# Fitting a minibinder to the helices of a DUF2203 protein

How can a small protein cover a surface where greasy aromatic rings lie among glutamines and glutamates? Burying the rings is rewarding, but polar groups stripped of water need new partners. This is the problem posed by a largely helical site on a DUF2203 domain-containing protein from Gemmatimonadota.

Target sequence: MTKKFSLDEANRMLPLVTRIVRDIIEHYREWQRTVEAFEIAATLNRSDKPTPEAEALQHKAQELARDIQGFVGELTRLGLEFKGFELGLVDFPADVEGRNIFWCWKHGEPEVGYWHDLDAGFNGRQPVDALLQPSIAHHH

Starting 65-residue minibinder: MKLTSREEFVFSVAIIALLEGEFSSLEDARKTVESYLSDPEDVEKVLEAVIEQAKESGLYNKLNQ

Folding the sequences together gives this model.
């Protein structure tokens, strides 16, 4: 069942979505550092046996990845699509006059202010103002 | 399929790369798994888990060319 969001619904969800995406990005950055540290430790190890440090880093990376998958899963269960760690993009499925689109939000943006067609993605997104010219007061 | 702790680590690396969009094909995913595991049977076991997760996540098209 694909849930559809109005622009107002998307913006009302944004405080929750922002926290989830912040958790994703923070855990992703720590995961990157942890994997890098593991790879350095493994490269310096001249033995067949992993050191306790390398095993701890491996375990930490697993936990971080589980957390990240869980956070992305939270967005999915809300009916949202997370589109990558670099930009922290979230797409909200929407139907505007029978047209299937996404409301599009990027981590750091103060509101859901863009949309794109299903195939267009971030680079093809357009401001919602052009789509909703008759009214600008949809919050509430 | 039950993964060992080491295989869970390798799975987790591959899954994050998948979510990031690093894989253009199944071969890319295989190379990532092979950088950590040398036994072909272990490689296939982890790769099967990655494929299953990609199907569940709607990302299988990236792995299938």
């Amino acid at each position: 069942m694909t849930k559809k969001f109005s622009l107002d619904e998307a913006n009302r969800m944004l405080p929750l979505v922002t926290r989830i995406v912040r958790d994703i990005i923070e855990h992703y950055r720590e995961w990157q550092r942890t994997v890098e540290a593991f790879e350095i430790a493994a490269t310096l190890n001249r033995s067949d046996k992993p050191t306790p440090e390398a095993e701890a880093l491996q375990h930490k990376a697993q936990e971080l990845a589980r957390d990240i998958q869980g956070f992305v899963g939270e967005l999915t269960r809300l009916g949202l699509e997370f589109k990558g760690f670099e930009l922290g993009l979230v797409d909200f499925p929407a139907d505007v006059e029978g047209r299937n689109i996404f409301w599009c939000w990027k981590h750091g943006e103060p509101e859901v202010g863009y949309w794109h067609d299903l195939d267009a993605g971030f680079n093809g997104r357009q401001p919602v103002d052009a789509l909703l010219q008759p009214s600008i007061a949809h919050h509430h | 399929m039950k993964l060992t702790s080491r295989e869970e680590f390798v799975f987790s690396v591959a899954i994050i790369a998948l979510l990031e969009g690093e894989f253009s094909s199944l071969e890319d995913a295989r190379k990532t798994v092979e950088s950590y595991l040398s036994d072909p049977e272990d490689v296939e076991k982890v790769l099967e888990a990655v494929i299953e997760q990609a199907k569940e996540s709607g990302l299988y098209n990236k792995l299938n060319q």

All structures and effects on binding here come from computation rather than experiment. Each step mutates the running best and is compared with it. Mutations are always in the binder.

## Step 1: S5N/R6K

Problem: What does S5N/R6K do near the start of the binder's first helix?

Solution: It is computed to be favorable and becomes the running best. S5 offers only a backbone hydrogen bond to target Q62. N5 keeps it and adds hydrogen bonds to target Q58, H59 and Q62, plausibly because an amide both donates and accepts. Position 6 only grazes Q58 either way, so N5 is the likelier contributor.

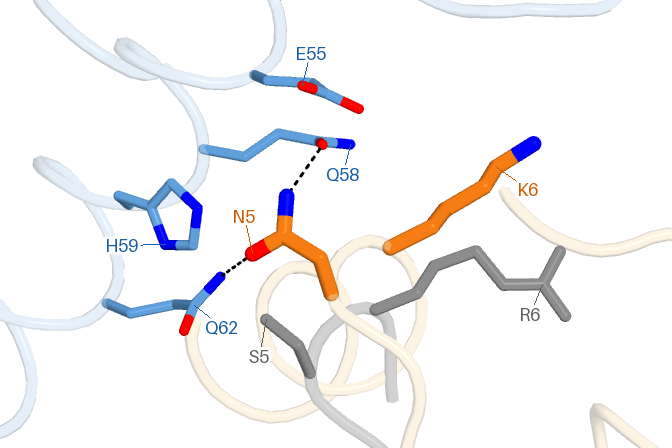
S5N/R6K beside target Q58, H59 and Q62, with old side chains gray, new ones orange and target residues blue. Only one of the repeated predictions is pictured each time, with dashes for its possible hydrogen bonds; the text goes by what most predictions agree on, which may be fewer bonds.

## Step 2: E8F/F9Y/Y36E

Problem: How does E8F/F9Y/Y36E fare across the first two helices?

Solution: The trio is computed to be strongly unfavorable, leaving no reliable pose. In the running best, E8 rests on target Q62, F9 on V35, F38, Q58 and A61, and Y36 hydrogen-bonds to E39. A buried hydroxyl at 9 or a glutamate facing target E39 could each be costly.

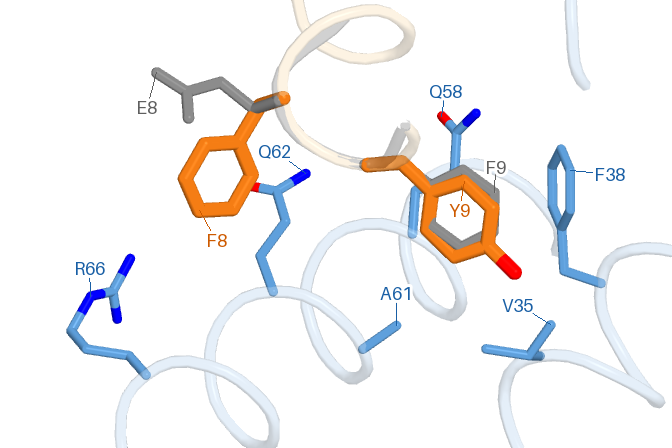
F9Y and E8F laid onto the earlier pose, near target F38, Q58 and Q62.

## Step 3: F9H/Y36W

Problem: Can F9H/Y36W supply alternative rings?

Solution: This pair is computed to be very unfavorable, with no convincing placement. Histidine is smaller and more polar than the phenylalanine against target F38, while tryptophan lacks the tyrosine hydroxyl suited to target E39.

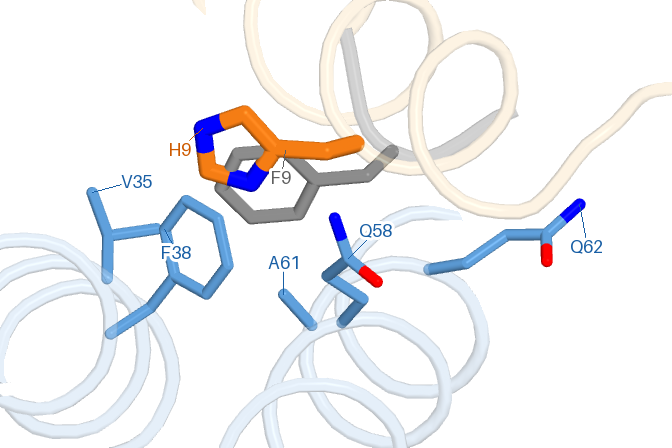
F9H near target V35, F38 and A61.

## Step 4: F9W/I15L/E20V

Problem: What follows from F9W/I15L/E20V along the first helix?

Solution: The result is computed to be highly unfavorable, and the pose becomes uncertain. Tryptophan may crowd F9's niche, and leucine reshapes I15's contact with target Q69. Valine removes E20's charge, which lies near target F85 and the similarly charged E86, but any relief is insufficient.

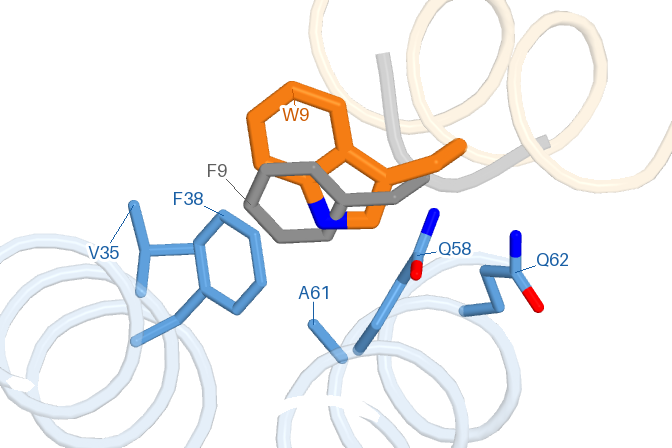
F9W near target F38, Q58 and A61.

## Step 5: F9L/I15V

Problem: How do the smaller side chains of F9L/I15V fit?

Solution: They are computed to be strongly unfavorable, yielding no dependable complex. Both remain nonpolar but offer less surface, to target F38 and Q69 respectively. This suggests that greasiness without the matching shape is not enough.

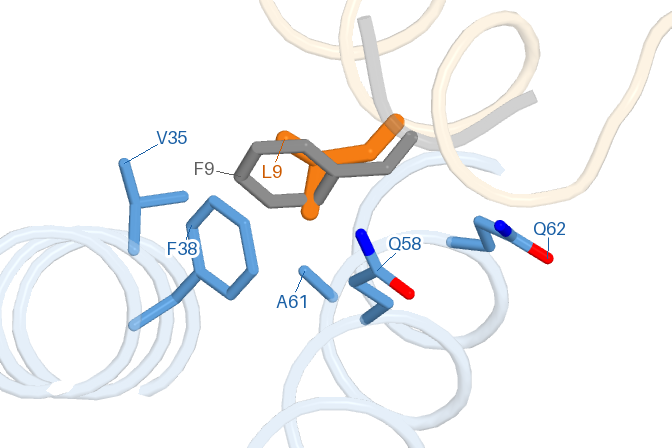
F9L near target V35, F38 and A61.

## Step 6: N5A/F9K/E20R

Problem: What happens when N5A/F9K/E20R adds positive charge?

Solution: The change is computed to be very unfavorable, and no pose is trustworthy. Arginine might suit target E86, but alanine deletes N5's hydrogen-bonding amide, and lysine brings charge to the position facing nonpolar target V35 and F38.

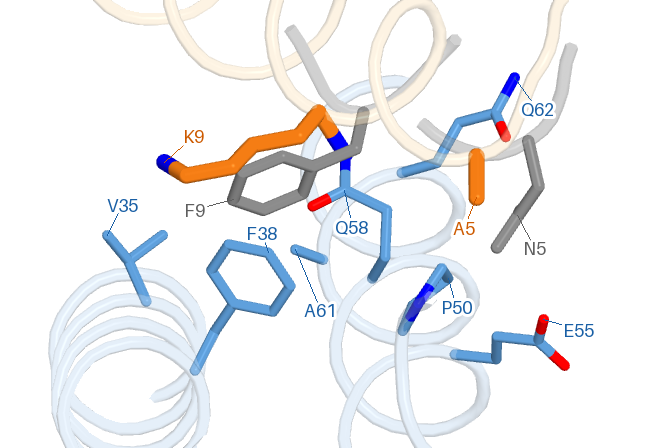
F9K and N5A near target F38, Q58 and Q62.

## Step 7: N5H/I16L/L19N

Problem: Where does N5H/I16L/L19N lead?

Solution: It is computed to be highly unfavorable, without a settled pose. I16 nestles among target Y28, W31, A65 and I68, and L19 covers Q69 and F85. Altered branching at 16 and polarity at 19 may spoil this packing, while histidine may not reproduce N5's hydrogen bonds.

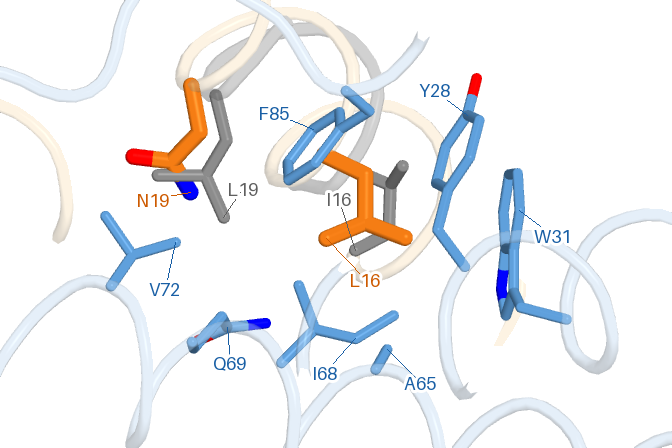
I16L and L19N near target Y28, W31, I68 and F85.

## Step 8: N5E/K6R/F9K

Problem: How do the charges in N5E/K6R/F9K compare?

Solution: This set is computed to be strongly unfavorable, with no credible docking. K6R restores a starting residue that hardly meets the target. Likelier culprits are E5, whose carboxylate cannot donate hydrogen bonds as N5 can, and K9, which replaces the ring against target F38.

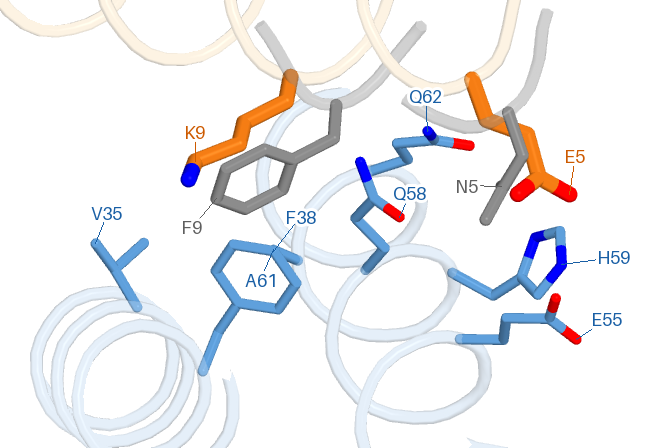
N5E and F9K near target F38, Q58, H59 and Q62.

## Step 9: I15A/I16L/L19Q

Problem: What does I15A/I16L/L19Q do farther along the first helix?

Solution: Its effect is computed to be very unfavorable, leaving the placement unresolved. Alanine trims the side chain against target Q69, leucine reshapes the one against W31, and glutamine puts an amide beside F85. Each could weaken the nonpolar face.

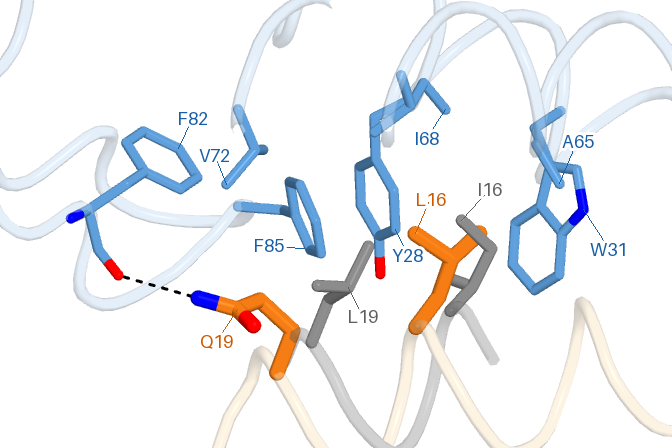
I16L and L19Q near target W31, I68 and F85.

## Step 10: E8L/V13I/E22K

Problem: What comes of E8L/V13I/E22K, in the first helix and the following loop?

Solution: The combination is computed to be favorable and is carried forward. L8 lies against target Q62 as E8 does, but without a charge to bury. I13 keeps V13's contact with target W31 and also reaches V35. Position 22 has no steady contact either way. Meanwhile binder E20 gains packing on target Y28 and no longer sits near E86. Better packing and less repulsion may both contribute.

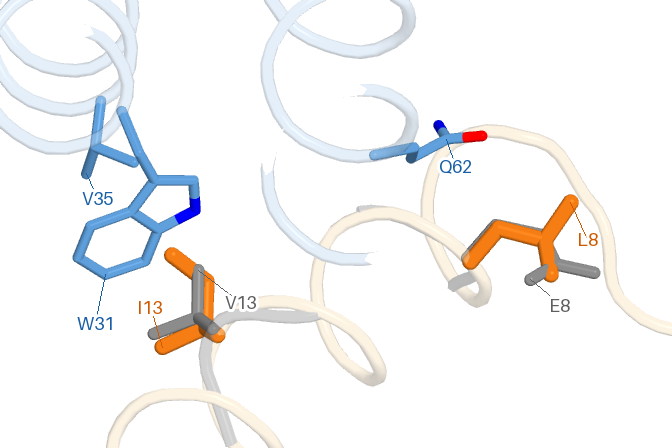
V13I and E8L beside target W31, V35 and Q62.

## Step 11: S35R/I51V

Problem: Does S35R/I51V matter in the second and third helices?

Solution: It is computed to be about neutral, so the running best stands. Neither original residue steadily touches the target, nor does V51. R35 forms a salt bridge with target E39, but the cost of shedding water may offset that attraction.

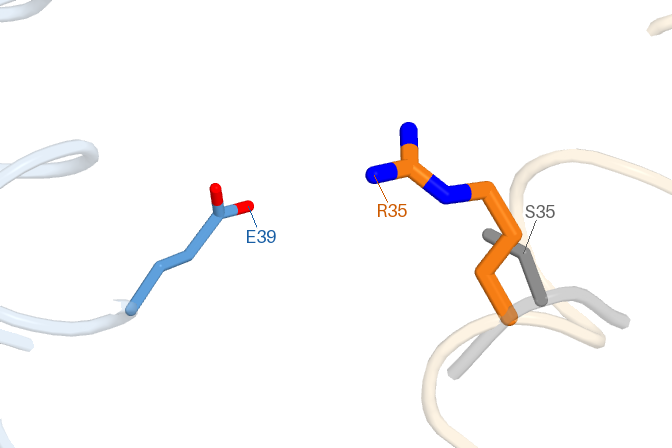
S35R beside target E39.

## Step 12: L19I/E20D/Q53E

Problem: How does the interface respond to L19I/E20D/Q53E?

Solution: The outcome is computed to be roughly neutral, and the mutations are not kept. I19 adds target V72 and F82 to L19's partners. D20 trades E20's hydrogen bond with target Y28 for one with the F85 backbone. E53, like Q53, hydrogen-bonds to target Q69. Binder I16 gains F85, but S12 loses Q62 and I13 loses V35, so gains and losses seem to cancel.

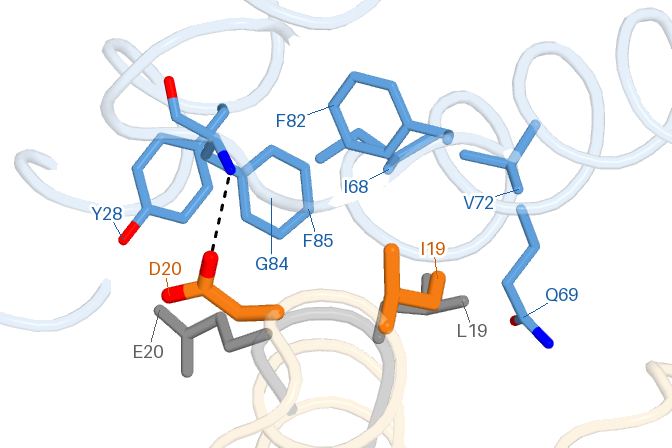
L19I and E20D beside target Y28, V72, F82 and F85.

## Step 13: N5L/L8S/E20V

Problem: What results when N5L/L8S/E20V redistributes polarity?

Solution: The swap is computed to be strongly unfavorable. L5 touches target E55, Q58 and H59 but loses N5's hydrogen bonds. S8 scarcely reaches Q62, which L8 covers. V20 still meets target Y28 and F85 but cannot hydrogen-bond to Y28. Nonpolar contact appears a poor substitute for these polar links.

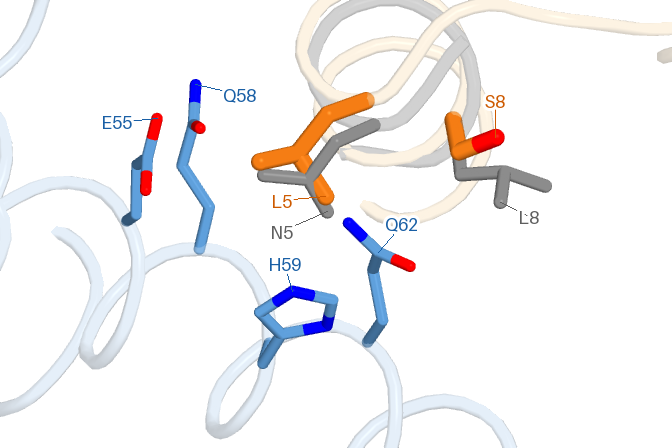
N5L and L8S beside target E55, Q58, H59 and Q62.

## Step 14: K6R/L8F/Q53L

Problem: How does the binder sit with K6R/L8F/Q53L?

Solution: This variant is computed to be highly unfavorable, and it docks differently. F8 leaves target Q62 for F38, Q58 and A61, the niche F9 fills in the running best. R6 makes a backbone hydrogen bond with target D48, and L53 exchanges the Q69 hydrogen bond for packing on R66 and Q69. A second phenylalanine may compete for the niche and shift the helix.

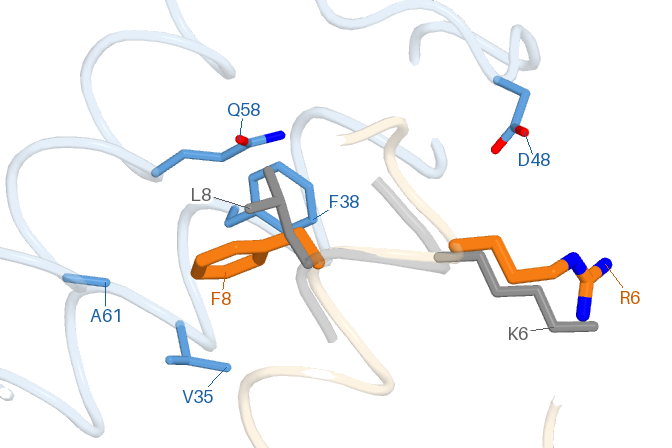
L8F and K6R near target F38, D48, Q58 and A61, with the old binder laid onto the new pose.

## Step 15: F9Y/I15L/I16Y

Problem: What is the effect of F9Y/I15L/I16Y?

Solution: It is computed to be very unfavorable, with no assured pose. Tyrosine adds a hydroxyl beside target F38 at position 9 and considerable bulk between target Y28, W31 and I68 at position 16. Crowding is plausible, though L15 also alters the surface facing target Q69.

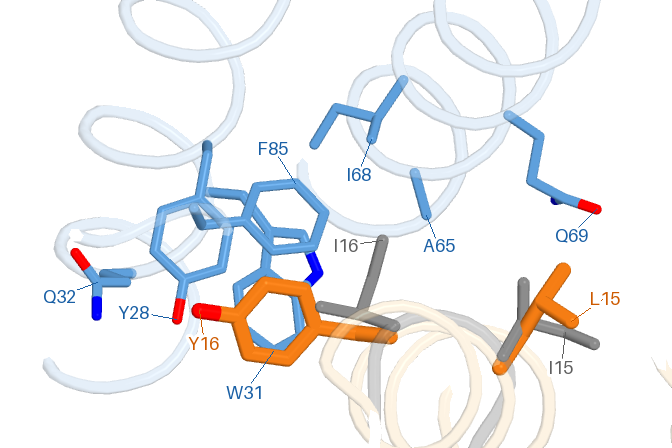
I16Y and I15L laid onto the earlier pose, near target Y28, W31, I68 and Q69.

## Step 16: L19T/E20L

Problem: How does L19T/E20L fare at the end of the first helix?

Solution: The pair is computed to be strongly unfavorable and yields no firm placement. Threonine offers less nonpolar cover for target F85 than L19, and leucine cannot accept E20's hydrogen bond from target Y28.

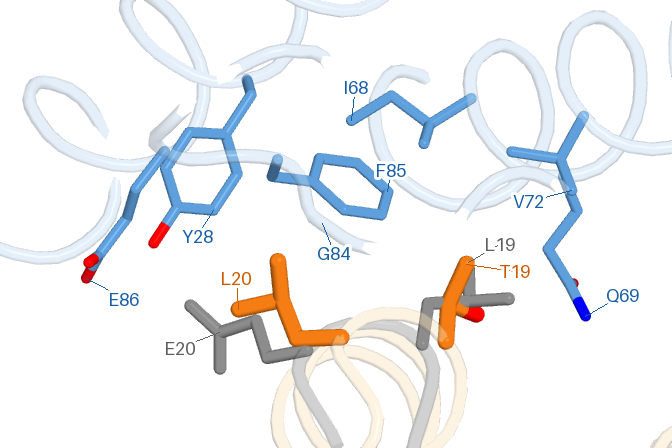
L19T and E20L near target Y28, Q69 and F85.

## Step 17: F9Q/Q53H

Problem: What does F9Q/Q53H do to the complex?

Solution: It is computed to be highly unfavorable, leaving the pose in doubt. Glutamine removes the ring against target F38 and A61, and histidine may disturb Q53's hydrogen bond to target Q69.

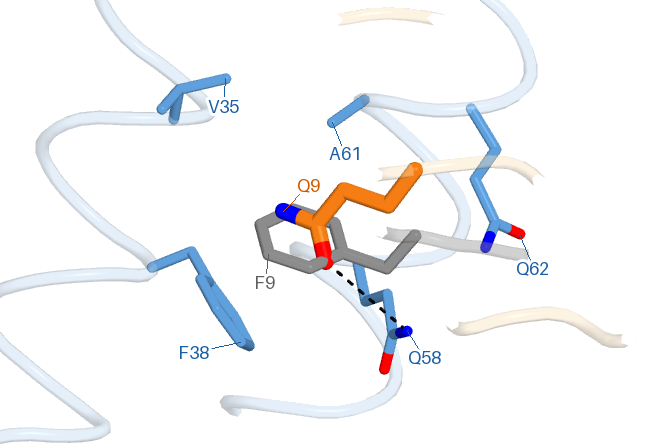
F9Q near target F38, Q58 and A61.

## Step 18: V10A/S35R/K62R

Problem: What does V10A/S35R/K62R change in the first, second and fourth helices?

Solution: The trio is computed to be favorable and becomes the running best. None of these positions steadily touches the target before or after, and R35 lacks its step 11 salt bridge. The contacts do not explain the gain.

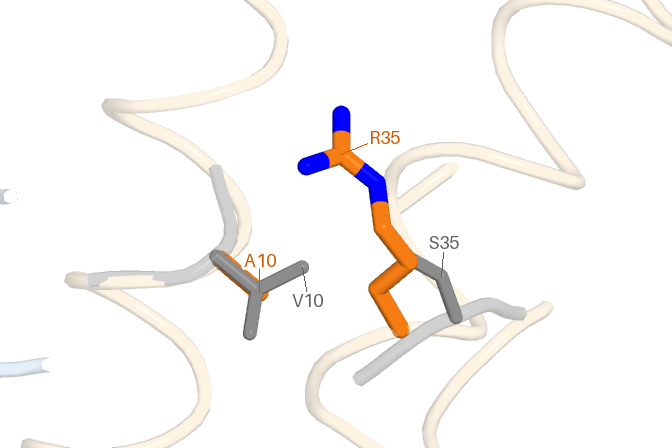
S35R and V10A, with no target residue close enough to be drawn.

## What the predictions favor

The best design combines steps 1, 10 and 18. It has a confidently modelled interface and is computed to be much more favorable than the start.

Final sequence: MKLTNKELFAFSIAIIALLEGKFSSLEDARKTVERYLSDPEDVEKVLEAVIEQAKESGLYNRLNQ

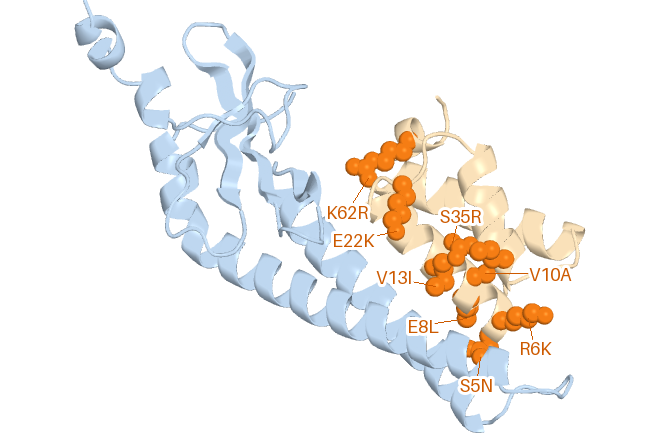
The final complex, with the target pale blue, the binder pale orange and side chains that differ from the start as orange spheres.

The predictions favor a first helix with a fitted nonpolar face. Binder F9 lies against target F38, Q58 and A61, I13 against W31 and V35, and I16 among Y28, W31, A65 and I68. L8 and S12 meet target Q62, I15 meets Q69, and leucine or isoleucine at 19 covers V72 and F85.

Polar side chains frame this face. Binder N5 hydrogen-bonds to target Q58 and Q62, E20 to Y28, Y36 to E39 and Q53 to Q69. Aspartate at 20 and glutamate at 53 appear tolerable alongside I19.

Every step tests several mutations together, so preferences at single positions are inferences. Still, the predictions argue against replacing F9 or I16, putting a polar residue at 19, placing a second ring at 8, or giving up the amide at 5 or the carboxylate at 20.